How does a small helical protein grip a surface where greasy side chains lie among polar backbone groups and charged lysines? Covering the hydrocarbon releases water, but any polar group buried along with it needs a new partner. That is the problem posed by this site on 3-hydroxybutyryl-CoA dehydrogenase.

The target sequence is: MKLEDVKKIAVIGSGAMGNGIAQVCAQAGIKAVMVDIKQEFIDKGMATINKSLDTLVSKGKMTAEKKAEVIGNLSTSLNNAEAVKDVQVIIEAVPEIMSLKKTVCAEICAAAPADALFASNTSTMSISPRGPSMGVPGLGR

The starting 64-residue minibinder is: SLEELIEELKETIANIDSDDDVLKLIAIAQFLQPYFREYGDDGDDDDDDEIEFIEVAVDMLEDL

Backbone model:
């Protein structure tokens, strides 16, 4: 799969890690759906993103028009399976609890397109020798 | 330091096959997770470091 084929990604989790990933991708022009289990968590994640973007605008680092574009690249979902049906890249950013990560991974693998790439946040800390232990489908590890 | 973090990210990206831009996207997005926003919302004068991380990450993604 080539980068030009990636028009939308899914970020699983709206906590500190997940909303940061979603924001950075949206700022780079990549559409991102941010997924969590409760609307309260999604609302907090979106509020954090908005606060960060407002700071960028207030410091002259971003225009209000660019902020509107960035927000337009973001969407939200309460359902992992529905959110991942049409994305090519899925970035998992749930807490580092292995039973939770395995449950999330199983649900995503059942619903995502067969050629979708799934990345766990534990792979960032071990792209070196520990990568294969992460169980990331589609990376060939 | 920010310079050390950027250098680590560049080395990580250099170890990824040059044709795997999707893996580079994932690495950039995930590399900043442990450092980015873990406790950056305390409202002290160091908020500029978070802004710099955001700008670096966005620049790298746009360059892919």
């Amino acid at each position: 799969m080539k980068l030009e084929d990636v028009k939308k990604i899914a970020v699983i989790g709206s906590g500190a890690m997940g909303n940061g990933i979603a924001q950075v991708c949206a700022q780079a022009g990549i559409k991102a759906v941010m997924v969590d289990i409760k609307q309260e968590f999604i609302d907090k994640g979106m509020a954090t993103i908005n606060k960060s973007l407002d700071t960028l605008v207030s410091k002259g680092k971003m225009t209000a028009e660019k902020k509107a574009e960035v927000i337009g690249n973001l969407s939200t979902s309460l359902n992992n399976a529905e959110a991942v049906k049409d994305v090519q890249v899925i970035i998992e950013a749930v807490p580092e609890i292995m039973s939770l990560k395995k449950t999330v991974c199983a649900e995503i693998c059942a619903a995502a397109p067969a050629d979708a790439l799934f990345a766990s946040n534990t792979s960032t800390m071990s792209i070196s020798p520990r990568g294969p232990s992460m169980g990331v489908p589609g990376l060939g590890r | 330091s920010l310079e050390e973090l950027i250098e680590e990210l560049k080395e990580t990206i250099a170890n990824i096959d040059s044709d795997d831009d999707v893996l580079k996207l994932i690495a950039i997005a995930q590399f900043l997770q442990p450092y980015f926003r873990e406790y950056g919302d305390d409202g002290d004068d160091d908020d500029d470091d978070e802004i710099e991380f955001i700008e670096v990450a966005v620049d790298m993604l746009e360059d892919l």

All structures here are computer models, and the effects on binding are predicted from them rather than measured. Each trial makes its substitutions in the best binder so far, which we call the parent.

Which way does binding move with V58→L? It is predicted to deteriorate. In the parent, V58 on helix 3 rests against target residues V24, Q27 and A28. With leucine, the binder cannot be placed reliably, so there are no new contacts to inspect. Perhaps the longer side chain does not fit so close to the target helix. We keep valine.

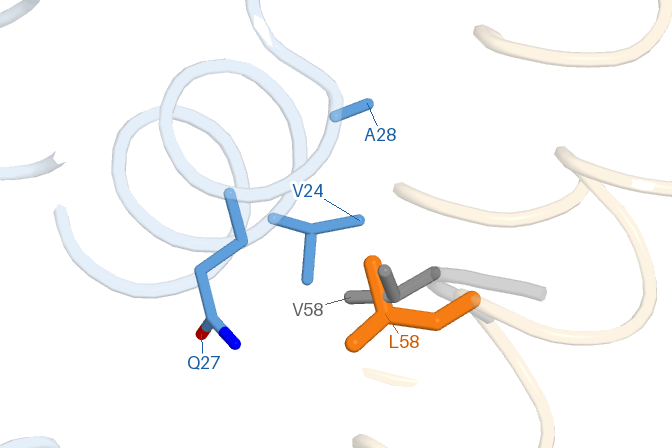
V58→L beside target V24, Q27 and A28, with the old side chain gray, the new one orange and the target's residues blue. Throughout, dashed lines are the polar contacts of just the one model drawn; only those that persist from model to model count as bonds in the text.

Could Q33→M with E50→L give the binder a tighter hold? Yes, the predicted hold is tighter, and this becomes the parent. On helix 2, methionine keeps glutamine's contacts with target M17 and I21 and also reaches A93 and N121. On helix 3, E50 only grazes target S52, and leucine finds no lasting partner. A flexible, nonpolar side chain filling space at 33 is the plausible explanation, though the trial cannot separate the substitutions.

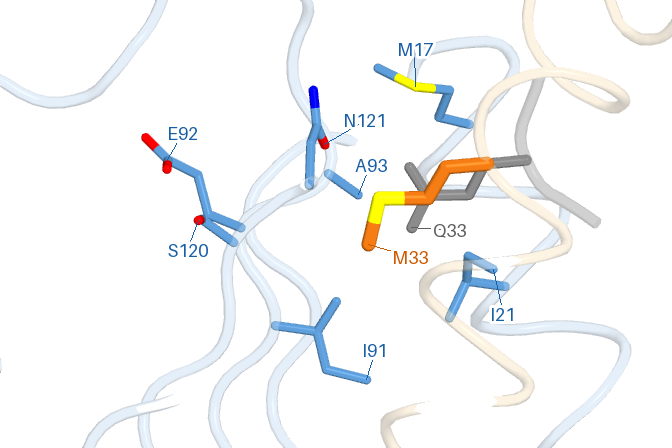
Q33→M among target residues including M17, I21, A93 and N121.

Is binding up, down or flat after I26→Q and L32→M? Far down, by prediction, so neither is kept. On helix 2, I26 lies against target V89, L117, A119 and T124. Glutamine gives up V89 and L117 and hydrogen-bonds to target T124 and the S120 backbone. Binder position 32 trades target I21 for G20 while keeping V24, and the whole binder shifts. The polar bonds may not repay the lost hydrophobic packing, but either substitution could be responsible.

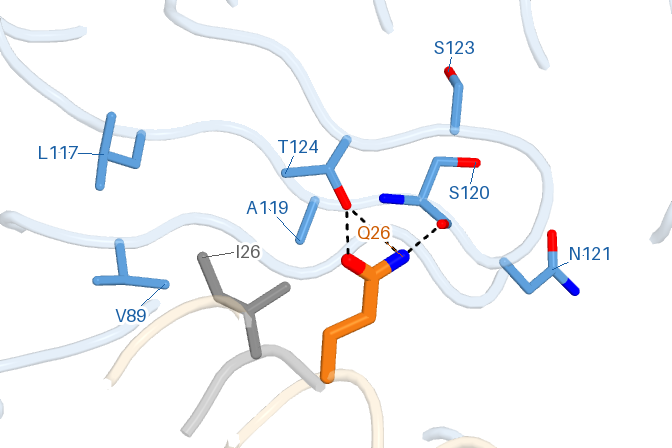
I26→Q with target residues including V89, L117, A119, S120 and T124.

What should we expect of F36→Y with E62→L, relative to the parent? Binding is likely impaired, and the parent stands. F36 on helix 2 covers target G20, I21 and V24, whereas tyrosine meets M17 and G20. Binder position 62, on helix 3, touches target A28 either way. The altered ring contacts cast suspicion on tyrosine, which a paired change cannot confirm.

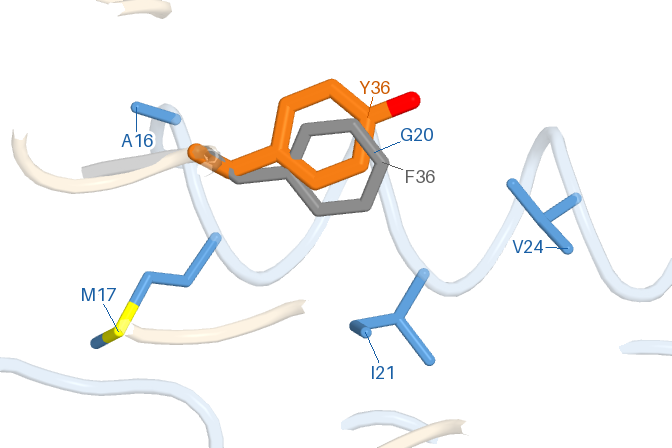
F36→Y near target A16, M17, G20, I21 and V24.

In which direction does A29→L take binding? Predicted binding improves, and leucine is carried forward. The parent's alanine, on helix 2, touches only target I21. Leucine keeps that contact and extends to target C25 and I91, suggesting that it fills a hydrophobic hollow between helix and strand that a methyl group leaves partly empty.

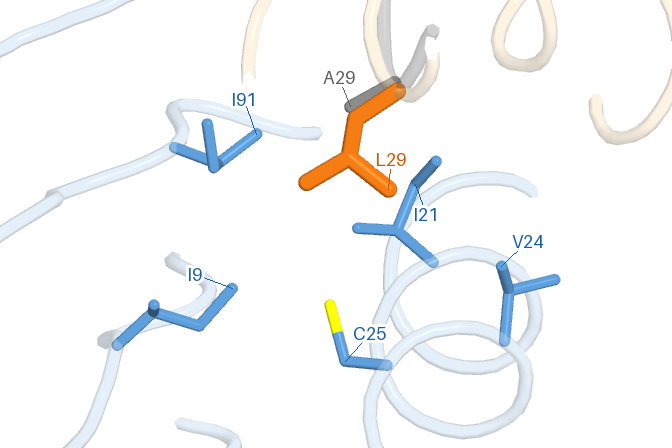
A29→L with target I9, I21, V24, C25 and I91.

Might D46→S and E55→P tighten the grip? No, the modelled grip is looser, and both are dropped. Binder D46, in a loop, only brushes target T55 and K59, and serine makes no consistent contact. Binder E55 forms a salt bridge with target K61, which proline exchanges for packing against L56. Proline also lacks a backbone amide hydrogen and may disturb helix 3, although its effect is not isolated here.

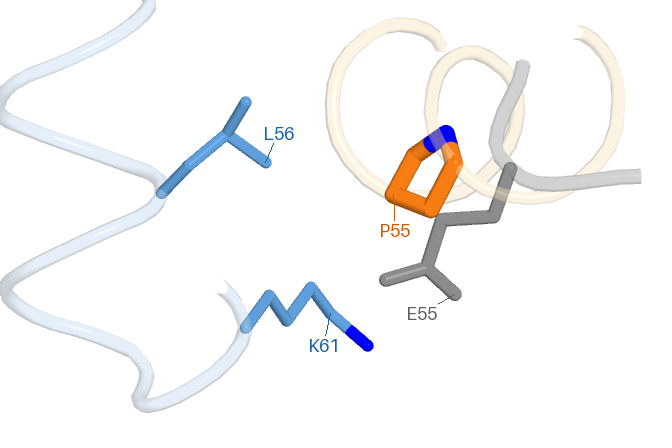
E55→P beside target L56 and K61.

Up, down or flat: where does I51→F leave binding? Flat, in the prediction, so isoleucine stays. From helix 3, it contacts target L56, K59 and K61. Phenylalanine instead meets S52, T55 and L56, and the salt bridge from binder E55 to target K61 disappears. The gains and losses appear to cancel.

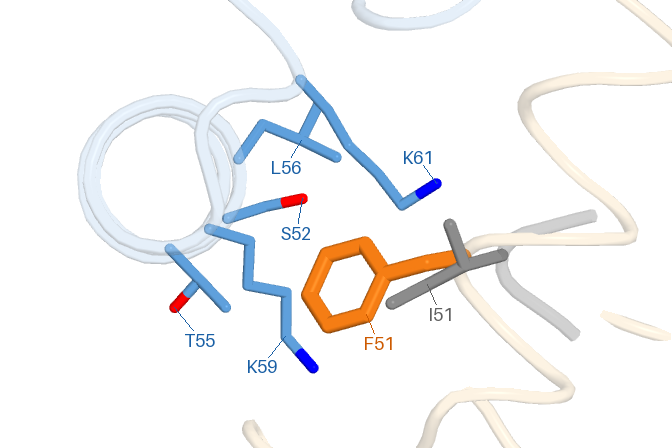
I51→F with target S52, T55, L56, K59 and K61.

How should I54→L compare with the parent? Binding is likely comparable, and the parent is retained. I54 on helix 3 makes only glancing contact with target V24, and leucine has no stable contact. Swapping similar hydrocarbons at a lightly engaged position presumably changes little.

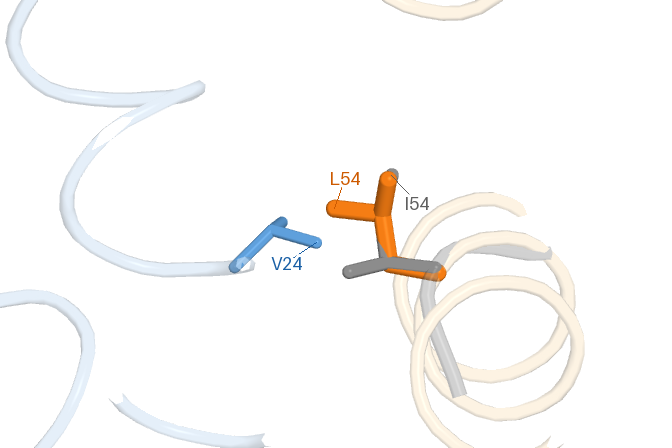
I54→L near target V24.

What happens to binding with F36→W? It is predicted to deteriorate, so phenylalanine remains. Tryptophan still covers target G20 and V24 and adds M17, but it loses I21, as tyrosine does. Glycine leaves a shallow recess on the target helix, and the larger ring may sit in it less well.

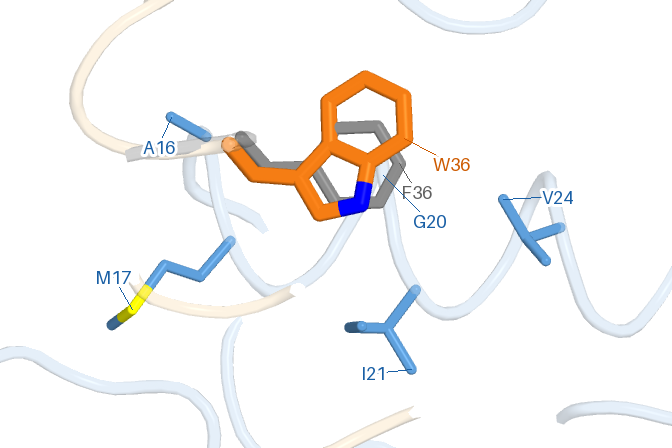
F36→W against target A16, M17, G20, I21 and V24.

Could F36→M make the binder hold on more firmly? No, the computed hold stays similar, and the parent is unchanged. Methionine trades target V24 for M17 while preserving G20 and I21. An aromatic ring therefore seems dispensable, provided a nonpolar side chain can settle over G20 and reach I21.

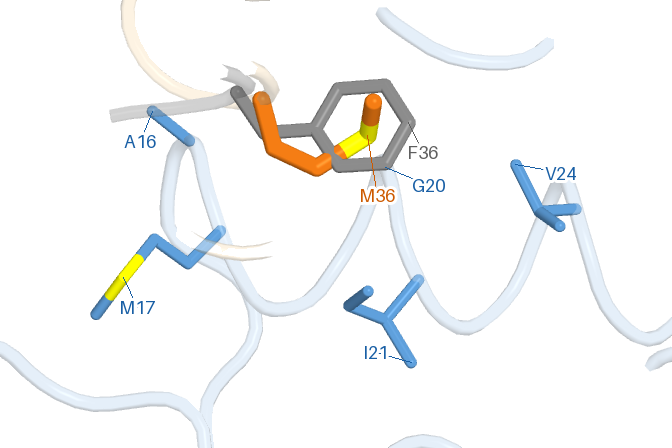
F36→M against target A16, M17, G20, I21 and V24.

Does binding rise, fall or stay level with L25→R and F36→V? It falls steeply in the prediction, and both are discarded. In the parent, these helix 2 residues cover nonpolar surface, L25 at target L3 and F36 at target G20, I21 and V24. The variant has no dependable bound arrangement. Arginine may bring charge into a greasy patch, and valine may be too short, but we cannot divide the blame.

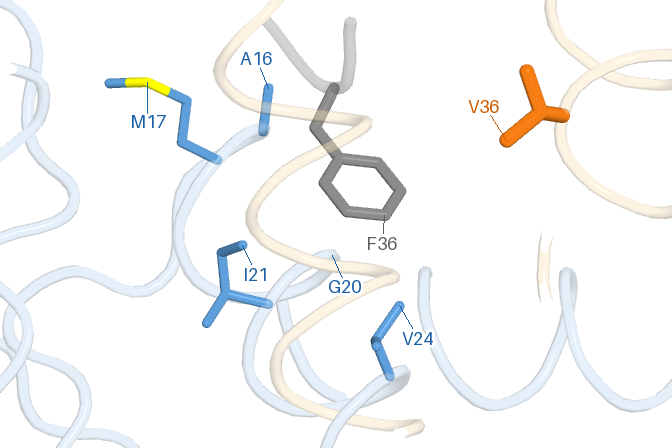
F36→V, with the variant laid onto the parent's pose, near target A16, M17, G20, I21 and V24.

Where is E62→R expected to stand against the parent? Its binding is likely comparable, so glutamate stays. Both side chains touch target A28. Arginine adds a hydrogen bond to the backbone of target Q27, but also brings its positive charge close to target K66. The repulsion may offset the new bond.

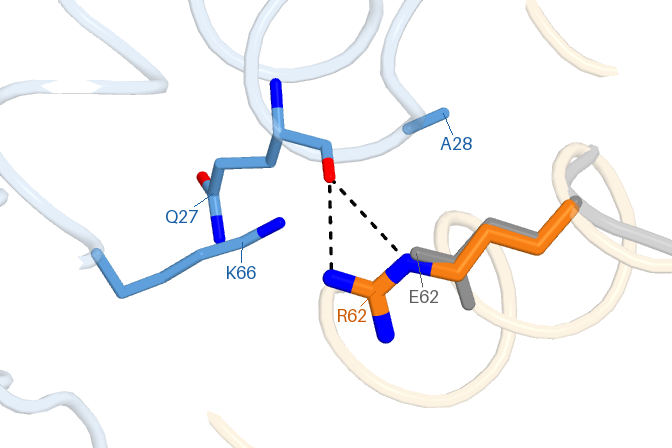
E62→R with target Q27, A28 and K66.

How does binding respond to Q30→P? Predicted binding deteriorates sharply, and proline is rejected. Q30 on helix 2 hydrogen-bonds to target T124 and to the backbone of S120 and S123. The proline variant yields no trustworthy placement. Proline cannot reproduce those bonds and tends to kink a helix, so both polar anchoring and shape may suffer.

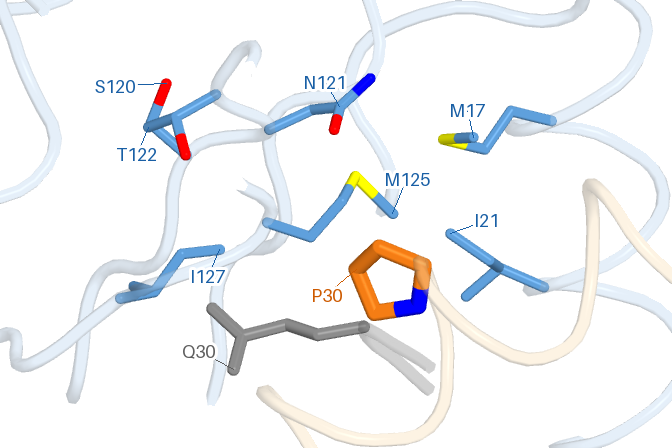
Q30→P among target residues including S120, N121, T122 and M125.

Can F53→M strengthen the hold on the target? Yes, a tighter hold is predicted, and this is the new parent. Neither side chain at this helix 3 position has a persistent contact with the target, so direct contacts do not explain the gain. Binder I54 and L61 now pack against target V24, which may reflect a small adjustment in how the helix sits.

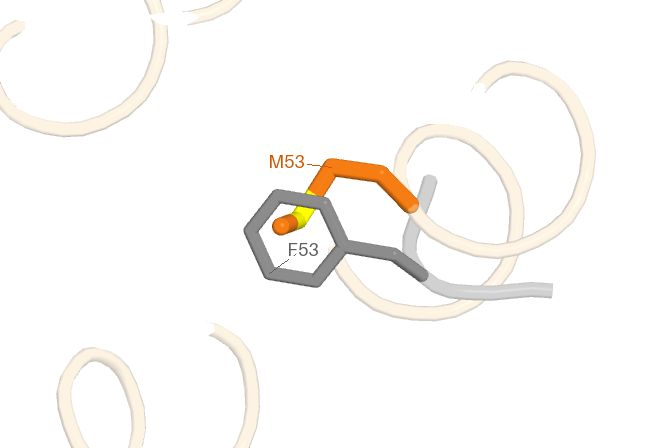
F53→M, with no target residue close enough to be drawn.

After I54→R, is binding up, down or flat? Far down, according to the model, so we keep isoleucine. In this parent it rests on target V24. Arginine still touches V24 and hydrogen-bonds to target Q23 and S52, while binder L25 loses target L3. Since leucine is tolerated in an earlier parent, the likely difficulty is accommodating a long, charged side chain beside nonpolar surface.

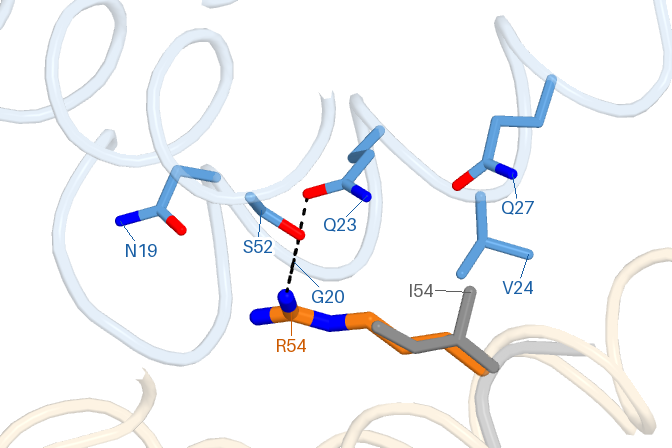
I54→R with target residues including Q23, V24 and S52.

What is the outlook for L61→W beside the parent? Binding is likely to be greatly impaired, and leucine stays. Near the end of helix 3, it contacts target V24 and A28. Tryptophan adds target I9, C25 and I30, but binder L25 loses target I9 and binder E62 loses target A28. The bulky ring may win its contacts by crowding its neighbours out.

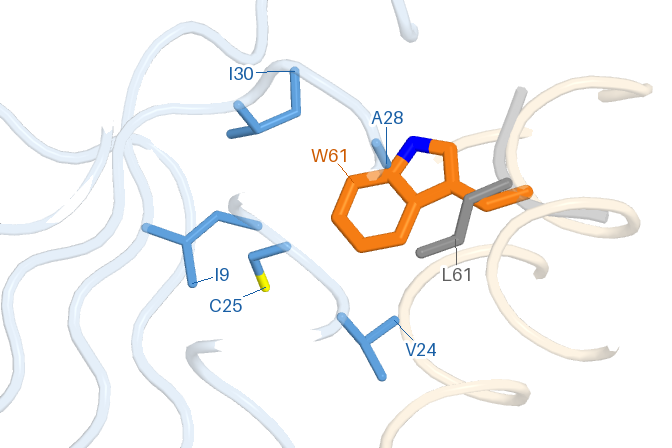
L61→W among target I9, V24, C25, A28 and I30.

Which way does binding go with F36→Y on its own? It deteriorates greatly in the prediction, and the parent stands. Of phenylalanine's partners, target G20, I21 and V24, tyrosine retains only G20. Binder Q30 also loses its hydrogen bonds to target T124 and the S123 backbone. Here the added hydroxyl is the only change, and its polarity or extra length seems to unsettle helix 2 well beyond position 36.

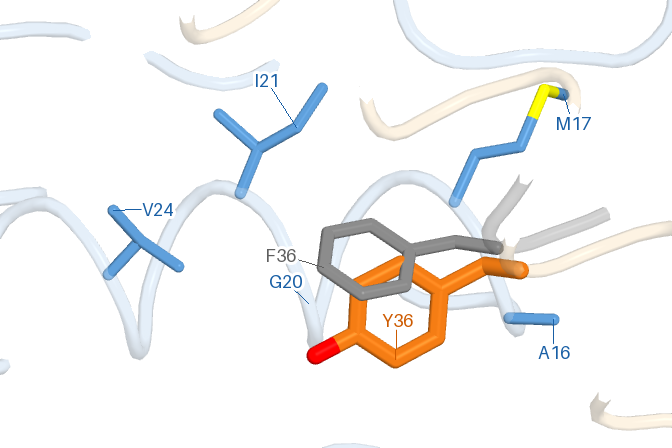
F36→Y beside target A16, M17, G20, I21 and V24.

Would I51→E give a tighter hold? No, the expected hold is looser, so isoleucine remains. Glutamate keeps target L56 and forms a salt bridge with K59, but gives up isoleucine's packing on K59 and K61. The bridge from binder E55 to target K61 also goes. Phenylalanine loses that same bridge without a net penalty, which suggests that nonpolar bulk is what matters at 51.

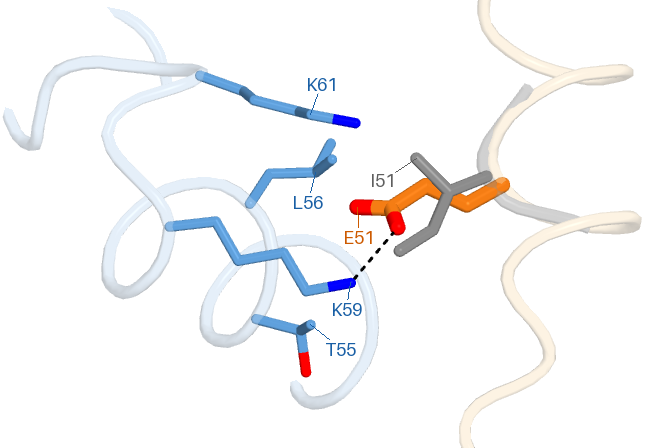
I51→E with target T55, L56, K59 and K61.

Does L25→F send binding up, send it down or leave it flat? Predicted binding is flat, and leucine is retained. On helix 2, it contacts target L3 and I9. Phenylalanine keeps both and adds target C25 and I30. There appears to be room for the ring, though the contacts do not explain why its wider reach brings no benefit.

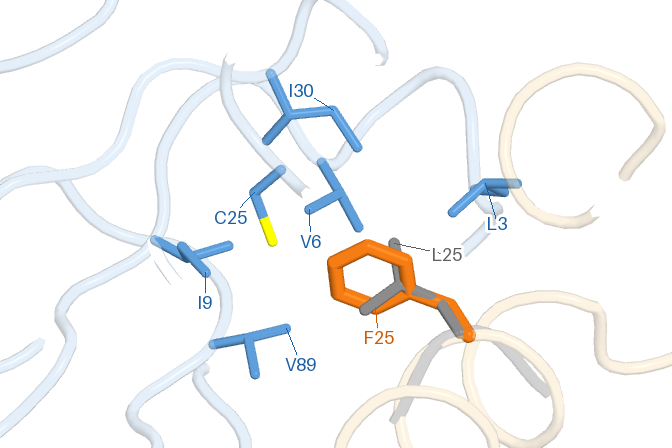
L25→F among target L3, V6, I9, C25, I30 and V89.

The best design carries A29→L, Q33→M, E50→L and F53→M. It is predicted to bind far better than the starting design, and its interface is modelled with confidence.

Its sequence is: SLEELIEELKETIANIDSDDDVLKLIAILQFLMPYFREYGDDGDDDDDDLIEMIEVAVDMLEDL

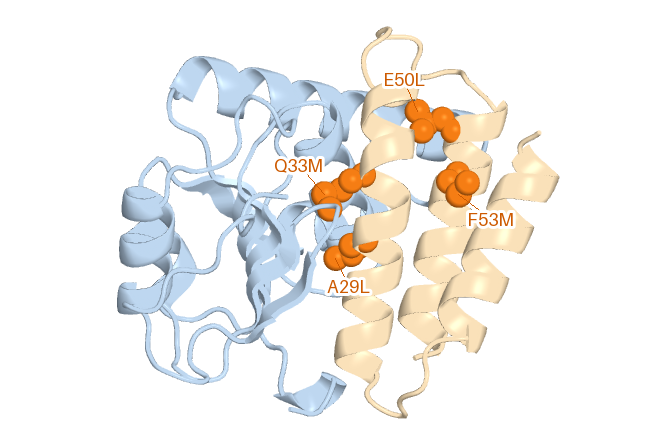
The whole final complex, with the target pale blue, the binder pale orange and the side chains that differ from the start as orange spheres.

So what does this target want from a binder? The predictions favor a closely fitted hydrophobic face on helix 2. Binder V22 and L25 cover the region around target L3, I26 lies on target V89 and L117, and L29 and M33 reach target I21 and I91. Position 36 does best with phenylalanine or methionine over target G20 and I21. Within this face, binder Q30 supplies hydrogen bonds to target S120, S123 and T124.

On helix 3, the predictions favor nonpolar side chains at 51, against target L56, and at 54, against target V24, with valine at 58 and leucine at 61 over target V24 and A28. Binder D48 and E55 pair with target K59 and K61, and methionine at 53 seems to help indirectly.

They disfavor charge at 51 or 54, tyrosine or tryptophan at 36, leucine at 58, tryptophan at 61 and proline at 30. Polar residues at 25 or 26, valine at 36 and proline at 55 are also suspect, though tested only in pairs. Extra contacts alone are a poor guide, since a larger side chain appears to pay only where there is space to fill and its neighbours can keep their places.